Q: What is the target, and where does the binder sit?

A: It is a thiol:disulfide interchange protein from Novipirellula. An 88-residue minibinder sits against its loops and helices, around a tryptophan, cysteine, histidine and tyrosine. All structures and outcomes here are model predictions, not experimental results.

Q: The target sequence is: MSHVDKLKTSIVLLLVIFACQFQSASAQDVQWTHSPEQAVQWANQSKRMIIVSVGASWCHYCKKMDRDVWRNPTVARAIASEYVPLKLTDDQHRNLIKSMQISGYPATLIFTPDRRLVARMDGYVAPEKVLQTMQTLRVSIPPAPQVSRRVNPRL

The starting binder is: VNNIDDKEILSLFIKAFKLQMEMSDLKDKIEKADGGEKEKLEKIFKEKNKEAEFYFLKADKLEEEKYEPGHDHPFDGLFGELYKLYKQ

Co-folded model of the target and the binder:
């Protein structure tokens, strides 16, 4: 194997490594879970609220909401930092959706970690409305306190 | 000619909404049906979905040509309002 061949091989490896490093794109989209059980477990452990997107694969306005709202970087960052994101679809969760008295798509619901409904938005809503609702809930329902090491016996 | 009519956009969205509600109702019937009846209903569902997609994509394209994405415009919340009226 000539020196030129070794050099070309090394350059290709460096370009692949460099390209792999640039493929670490920040999440621009909401990273949905599709398991209601997993979402509840994560919410209980993290003390985060659950934001639920309800739709169907055949719901075209749901696809518009995916494009405009759930792929909005500001929305995705806010959800990633504060919520457990759960997606329910008519195709996979029809009985659960019916039990929540949802008969039209899209719908967006927000639950506390103990599964209390605190927001419901029926139909398509703009990203600004979702962010405004999240801000309102942040003020009205503050995050759970941190762990007990903050206890000071003298105070 | 540069005057995209809001009434045209609205009409297309309403057509897509009606088909979506028919498809939702049809989904209940499909789940209860079997054999040849189920196949017939699934064919009707696919035809309605193709038509709904045509109306929706046309409306969505016209809306995007007329309005900036993510700004308030007359079709924000439309399906939510249509859904409330449909449930009455």
């Amino acid at each position: 194997m000539s020196h030129v061949d070794k050099l070309k091989t090394s350059i290709v490896l460096l370009l692949v490594i460099f390209a792999c490093q640039f493929q670490s794109a920040s999440a621009q989209d909401v990273q949905w879970t599709h398991s209601p059980e997993q979402a509840v477990q994560w919410a209980n452990q993290s003390k985060r609220m659950i934001i639920v997107s309800v739709g169907a694969s055949w719901c075209h306005y749901c696809k518009k909401m995916d494009r405009d709202v759930w792929r909005n970087p500001t929305v995705a960052r806010a959800i990633a930092s504060e919520y457990v994101p759960l997606k329910l679809t008519d195709d996979q969760h029809r009985n659960l959706i019916k039990s929540m008295q949802i008969s039209g798509y899209p719908a967006t619901l927000i639950f506390t970690p103990d599964r209390r409904l605190v927001a419901r938005m029926d139909g398509y809503v703009a990203p600004e409305k979702v962010l405004q609702t999240m801000q309102t809930l942040r003020v009205s329902i503050p995050p759970a306190p941190q762990v007990s090491r903050r206890v000071n016996p003298r105070l | 000619v540069n005057n995209i009519d809001d009434k045209e956009i609205l009409s297309l969205f309403i057509k897509a909404f009606k088909l979506q509600m028919e498809m939702s109702d049809l989904k209940d019937k499909i789940e209860k049906a079997d054999g040849g009846e189920k196949e017939k209903l699934e064919k009707i569902f696919k035809e309605k979905n193709k038509e709904a997609e045509f109306y929706f994509l046309k409306a969505d394209k016209l809306e995007e040509e007329k309005y900036e994405p993510g700004h308030d415009h007359p079709f924000d919340g439309l399906f939510g309002e249509l859904y409330k009226l449909y449930k009455q």

What holds them together?

A: Binder helix 1 covers the target's W58, helix 2 lies along H60, Y61 and K64, and helix 3 reaches Y61 and S103. Mutations are always in the binder, and their contact partners are target residues. Each variant is compared with the incumbent, the best design so far.

Q: Take N to Q at position 49, F to N at 56, D to E at 60 and D to I at 76. N49 hydrogen-bonds to H60, F56 packs against H60, Y61 and K64, D60 pairs with K64 and R67, and D76 grazes Y124 and A126. Does this damage binding?

A: It does; predicted binding suffers greatly, and no reliable pose emerges. Disturbing several helix 2 contacts together may be the cause.

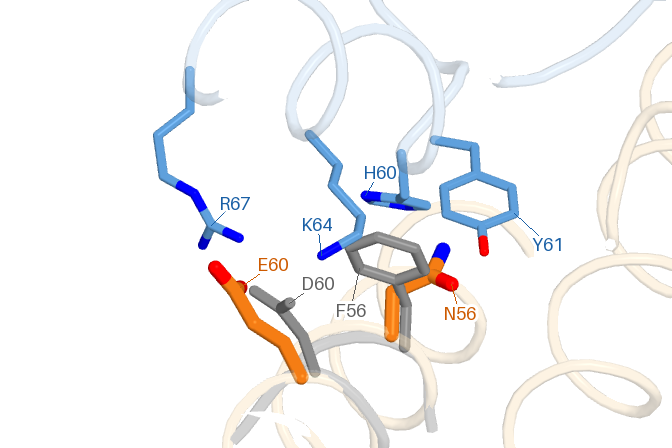
D to E at 60 and F to N at 56, overlaid on the incumbent's pose near target H60, Y61, K64 and R67, with old side chains gray, new ones orange and target residues blue. The close-ups each come from a single predicted structure, whose polar contacts are dashed; a bond that most other predictions lack is treated as absent in the text.

Q: Is S to E at 24, E to D at 31, F to L at 56 and F to H at 79 likely to hurt? S24 touches W58, E31 pairs with R94, F56 spans H60, Y61 and K64, and F79 meets Y61.

A: Yes, it likely hurts. The placement is uncertain, but more polar side chains may suit W58 and Y61 poorly.

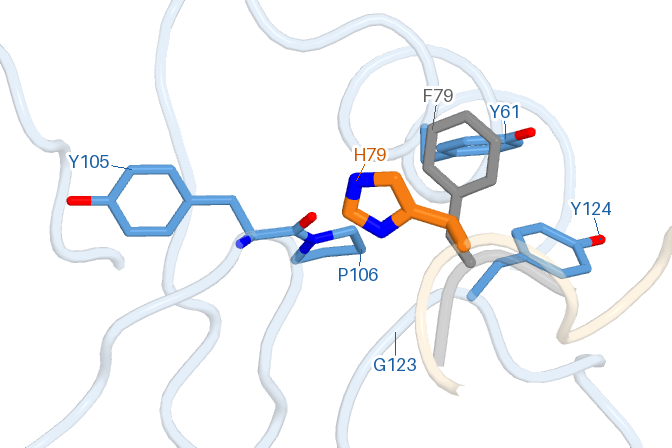
F to H at 79, with target Y61, Y105, P106, G123 and Y124.

Q: M21 grazes S103, E31 pairs with R94, and G70 grazes E128. Will M to A at 21, E to L at 31 and G to F at 70 bind worse?

A: Yes, worse in the prediction, with no dependable pose. Leucine cannot form the salt bridge, and the loop may need glycine's flexibility.

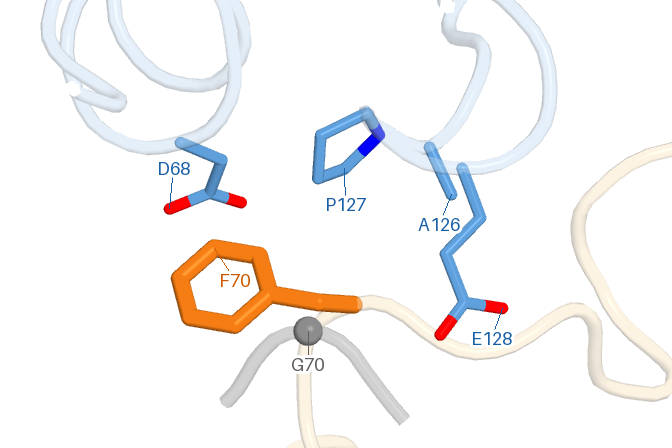
G to F at 70, with target D68, A126, P127 and E128.

Q: Which way does binding move with Q to K at 20, Y to H at 83 and K to Y at 87? Q20 touches W58 and C59 and hydrogen-bonds to Y105's backbone. Y83 lies on S103 and G104, bonding to S103's backbone, and K87 brushes S103.

A: Sharply downward, as modelled, with no trustworthy pose. Lysine and histidine may fail to reproduce those backbone hydrogen bonds.

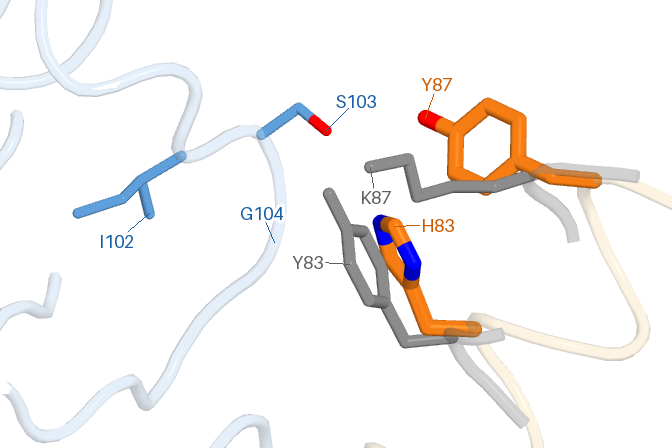
Y to H at 83 and K to Y at 87, overlaid on the incumbent's pose near target I102, S103 and G104.

Q: Consider S to F at 24, F to A at 56, E to R at 64 and G to R at 70. The originals meet W58, the H60, Y61 and K64 patch, R67 and, faintly, E128, respectively. Is binding damaged?

A: It isn't; predicted binding is about stable, and the incumbent stays. F24 spreads across W58 and S103 to Y105, and its backbone bonds to R94. However, A56 loses K64, binder R64 sits by the like-charged R67, R70 finds no steady partner, and Q20 leaves W58. Gains and losses may cancel.

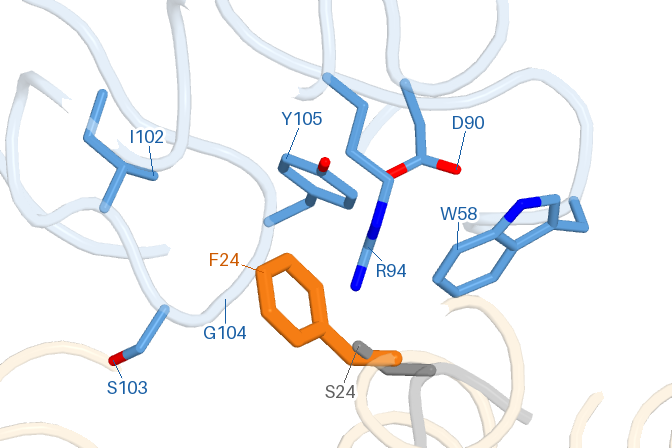
S to F at 24, with target W58, D90, R94 and I102 through Y105.

Q: Would A to L at 52, E to K at 53, D to Y at 60 and F to Y at 75 hurt the interaction? A52 grazes H60, E53 rests on it, D60 pairs with K64 and R67, and F75's backbone bonds to Y61.

A: Yes, probably. No pose is convincing, though removing acids beside a positive target patch is a plausible cost.

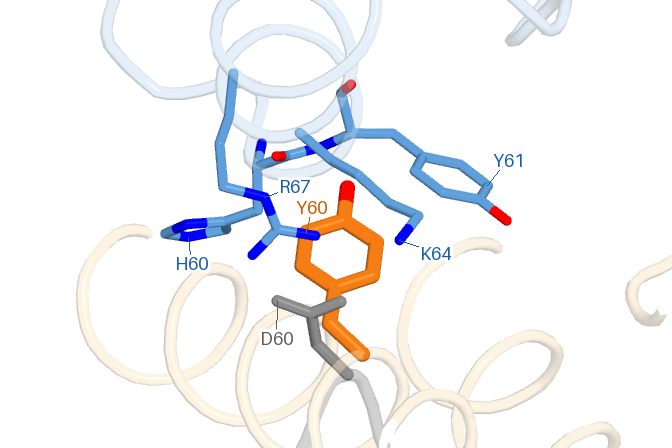
D to Y at 60, overlaid on the incumbent's pose near target H60, Y61, K64 and R67.

Q: K27 lightly touches W58, D90 and R94, D60 pairs with K64 and R67, and K87 brushes S103. Will K to W at 27, D to E at 60 and K to Y at 87 bind worse?

A: Yes, it is predicted to, and its placement is unresolved. Position 60 keeps its charge, so the contacts offer no clear explanation.

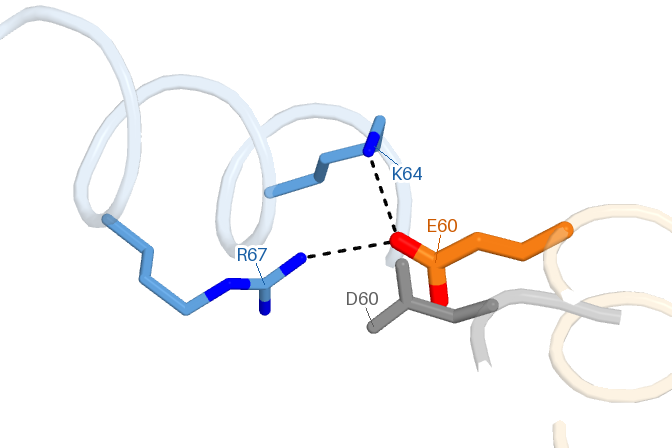
D to E at 60, with target K64 and R67.

Q: What is the direction for A to N at 52, E to D at 63 and Y to R at 83? A52 grazes H60, E63 pairs with K64, and Y83 holds S103 and G104.

A: Steeply downward in the prediction, without a reliable pose. Arginine may be a poor substitute for a flat ring against that loop.

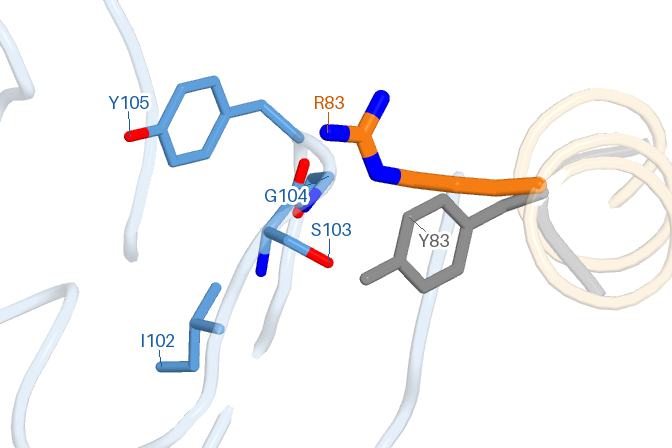
Y to R at 83, overlaid on the incumbent's pose near target I102 through Y105.

Q: Do E to I at 31, E to L at 53, D to E at 60 and E to I at 64 damage binding? These acids meet R94, H60, both K64 and R67, and R67, respectively.

A: They do; modelled binding suffers and the pose is uncertain. Losing so much negative charge may weaken attraction to this basic surface.

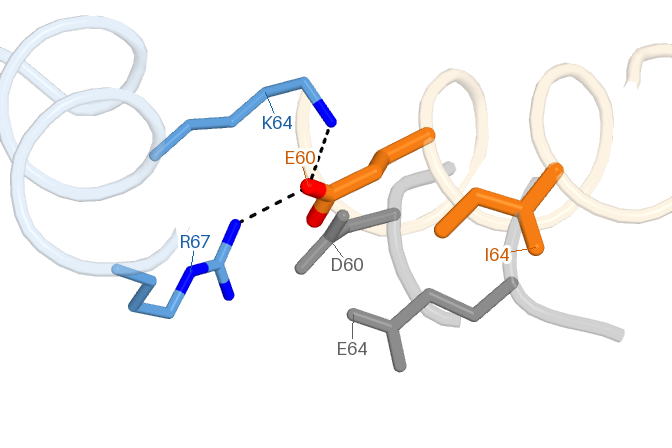
D to E at 60 and E to I at 64, with target K64 and R67.

Q: Might Q to M at 20, F to Y at 45, E to I at 63 and G to N at 70 hurt? Q20 contacts W58, C59 and Y105, F45 rests on W58, E63 pairs with K64, and G70 grazes E128.

A: Yes, probably a great deal. No dependable pose forms, perhaps partly because methionine cannot replace glutamine's hydrogen bonding.

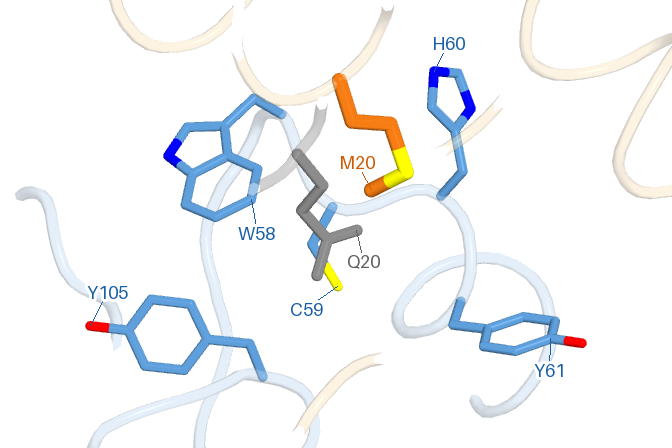
Q to M at 20, with target W58 through Y61 and Y105.

Q: F13 grazes Y61, Q20 contacts W58, C59 and Y105, and S24 touches W58. Will F to L at 13, Q to E at 20 and S to M at 24 bind worse?

A: No, better by prediction, and this becomes the incumbent. L13 packs against Y61, M24 covers W58, and E20 touches W58 while hydrogen-bonding to H60's backbone and side chain. Binder K27 gains a salt bridge to D91, H71 bonds to E128 and D76 settles on Y124, while E63 loses its bridge to K64. A polar anchor flanked by hydrophobic packing may explain the gain, though no mutation is isolated.

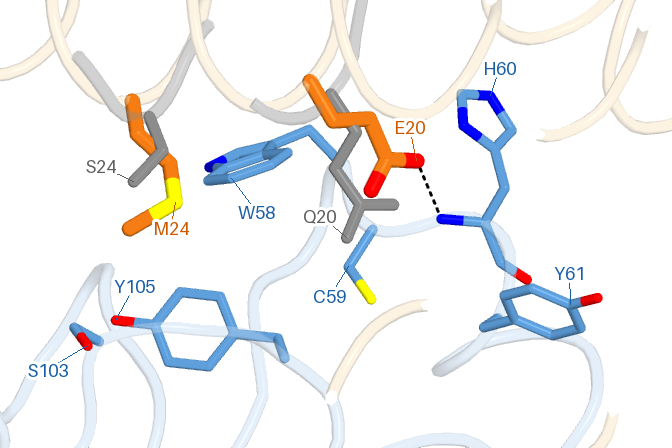
Q to E at 20 and S to M at 24, with target W58 through Y61, S103 and Y105.

Q: Which way does binding go with E to Q at 20, M to K at 24 and G to N at 77? E20 holds W58 and H60, M24 covers W58, and G77 makes a backbone bond with Y124.

A: Downward, as computed. Q20 keeps only W58, K24 has no steady contact, and N77 merely brushes D122 to Y124. Binder L13 and H71 also lose their partners. The preceding gains appear largely undone.

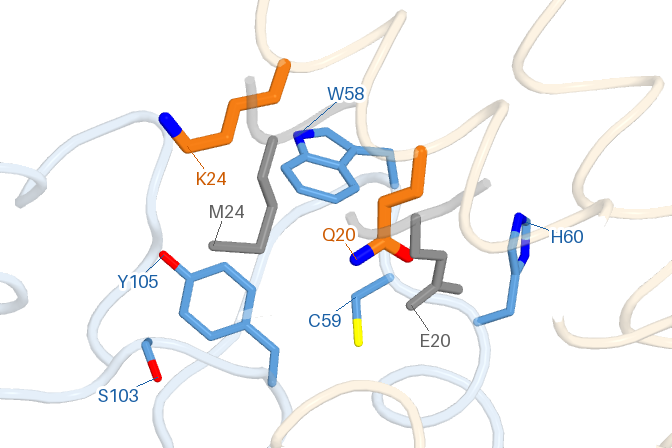
E to Q at 20 and M to K at 24, with target W58, C59, H60, S103 and Y105.

Q: Take L to I at 13, D to Y at 28, E to D at 53 and F to Y at 56. L13 meets Y61, D28 pairs with R94 and K98, E53 touches H60, and F56 spans H60, Y61 and K64. Is binding damaged?

A: It is; predicted binding suffers badly, with no credible pose. The loss of D28's charge is one suspect, although even the conservative changes could disturb a close fit.

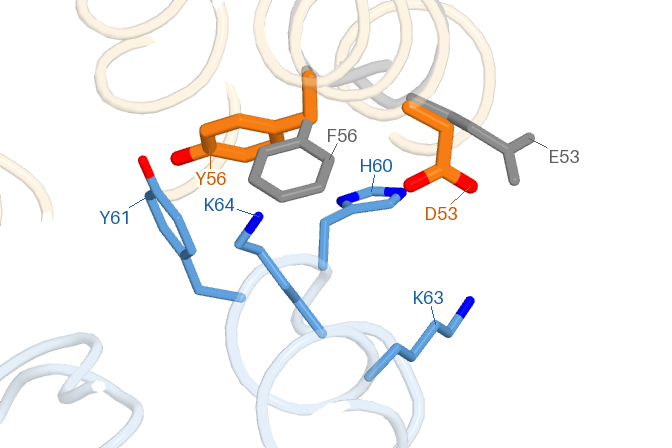
F to Y at 56 and E to D at 53, overlaid on the incumbent's pose near target H60, Y61, K63 and K64.

Q: Are E to D at 20, E to V at 53, D to N at 76 and K to V at 87 likely to hurt? E20 holds W58 and H60, E53 touches H60, D76 rests on Y124, and K87 now rests on S103.

A: Yes, a large loss is predicted. D20 keeps W58 but loses its bonds to H60, and V53 lets go of H60 too. N76 and V87 retain their contacts, while binder D60 gains packing on K64 and E63 bonds to Y61. The shorter side chains probably cannot reach H60.

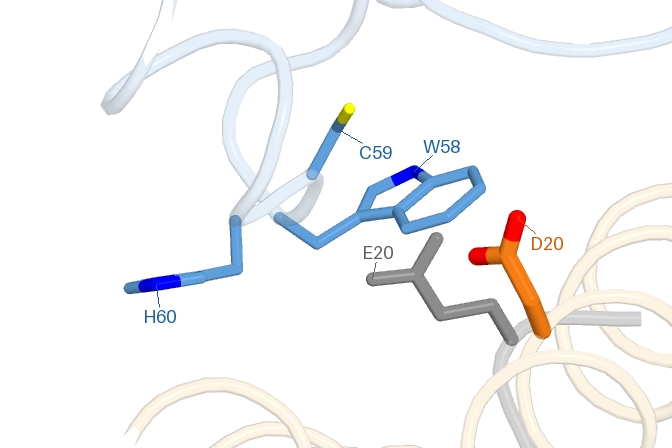
E to D at 20, with target W58, C59 and H60.

Q: F56 spans H60, Y61 and K64, binder E64 now pairs with target K64, and Y83 holds S103 and G104. Will F to M at 56, E to R at 64 and Y to S at 83 bind worse?

A: Yes, worse in the model. M56 keeps H60 and Y61 but loses K64, R64 approaches the positive R67, and S83 only grazes G104. Binder D60 also loses its bridge to K64. Thinner packing and charge repulsion may both contribute.

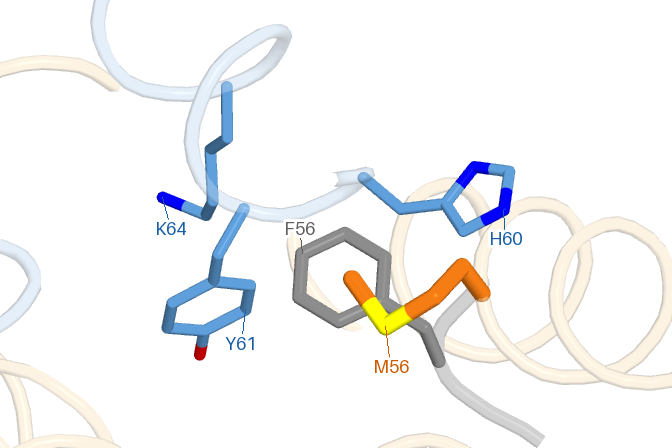
F to M at 56, with target H60, Y61 and K64.

Q: What is the direction for A to V at 16, F to Y at 45, E to T at 64 and F to Y at 79? A16 has no steady contact, F45 rests on W58, E64 pairs with target K64, and F79 meets Y61.

A: Upward: predicted binding improves, making this the incumbent. The pose shifts. V16 reaches H60 and Y79 keeps Y61, while Y45 only brushes S57 and W58 and T64 disengages. Binder E20 adds packing on C59 and H60, and M21 on W58, as H71, D76 and G77 release E128 and Y124. A tighter centre seems to outweigh the lost edge contacts.

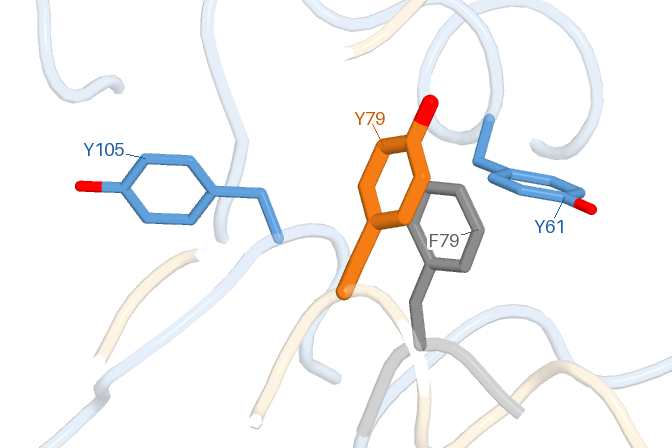
F to Y at 79, with target Y61 and Y105.

Q: V16 touches H60, K27 pairs with D91, D28 pairs with R94, and H71 has no steady partner. Do V to G at 16, K to Y at 27, D to A at 28 and H to N at 71 damage binding?

A: They do; predicted binding falls steeply. The pose shifts, G16, A28 and N71 hold nothing steadily, and Y27 just grazes S57 and D91. Binder F56 loses K64, and E63 its bond to Y61. The lost salt bridges and packing probably matter, and glycine may also loosen the helix.

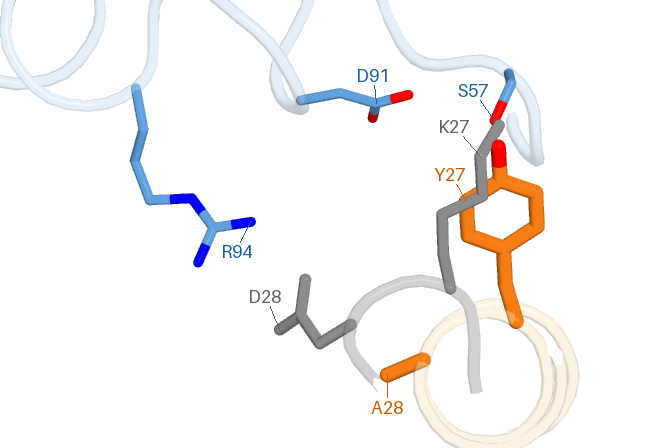
K to Y at 27 and D to A at 28, with target S57, D91 and R94.

Q: Which design is best overall?

A: The one carrying L13, V16, E20, M24, Y45, T64 and Y79. It is predicted to bind far better than the start, with a confidently modelled interface.

Its sequence is: VNNIDDKEILSLLIKVFKLEMEMMDLKDKIEKADGGEKEKLEKIYKEKNKEAEFYFLKADKLETEKYEPGHDHPFDGLYGELYKLYKQ

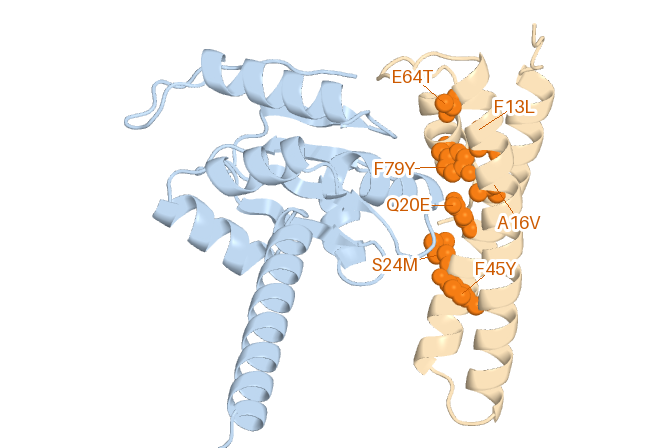
The whole final complex, with the target pale blue, the binder pale orange and side chains that differ from the start as orange spheres.

Q: What does this target want from a binder?

A: The predictions favor a close grip on the target's W58, C59, H60 and Y61. At binder position 20, glutamate has the reach to hydrogen-bond to H60. Around it they favor hydrophobic side chains: methionines at 21, 23 and 24 on W58, valine at 16 on H60 and leucine at 13 on Y61. Binder N49 and E53 also hold H60, and aromatic rings at 56, 79 and 83 cover Y61 and the S103 loop. At the rim, they favor complementary charges, with binder K27, D28 and D60 facing target D91, R94 and K64.

They disfavor a shorter acid, lysine or methionine at 20, a charge at 24, and replacing D28, E53, D60 or Y83. Binder position 64 can do without its salt bridge, though arginine there faces a like charge. Because the mutations always come in groups, each single-position preference remains an inference.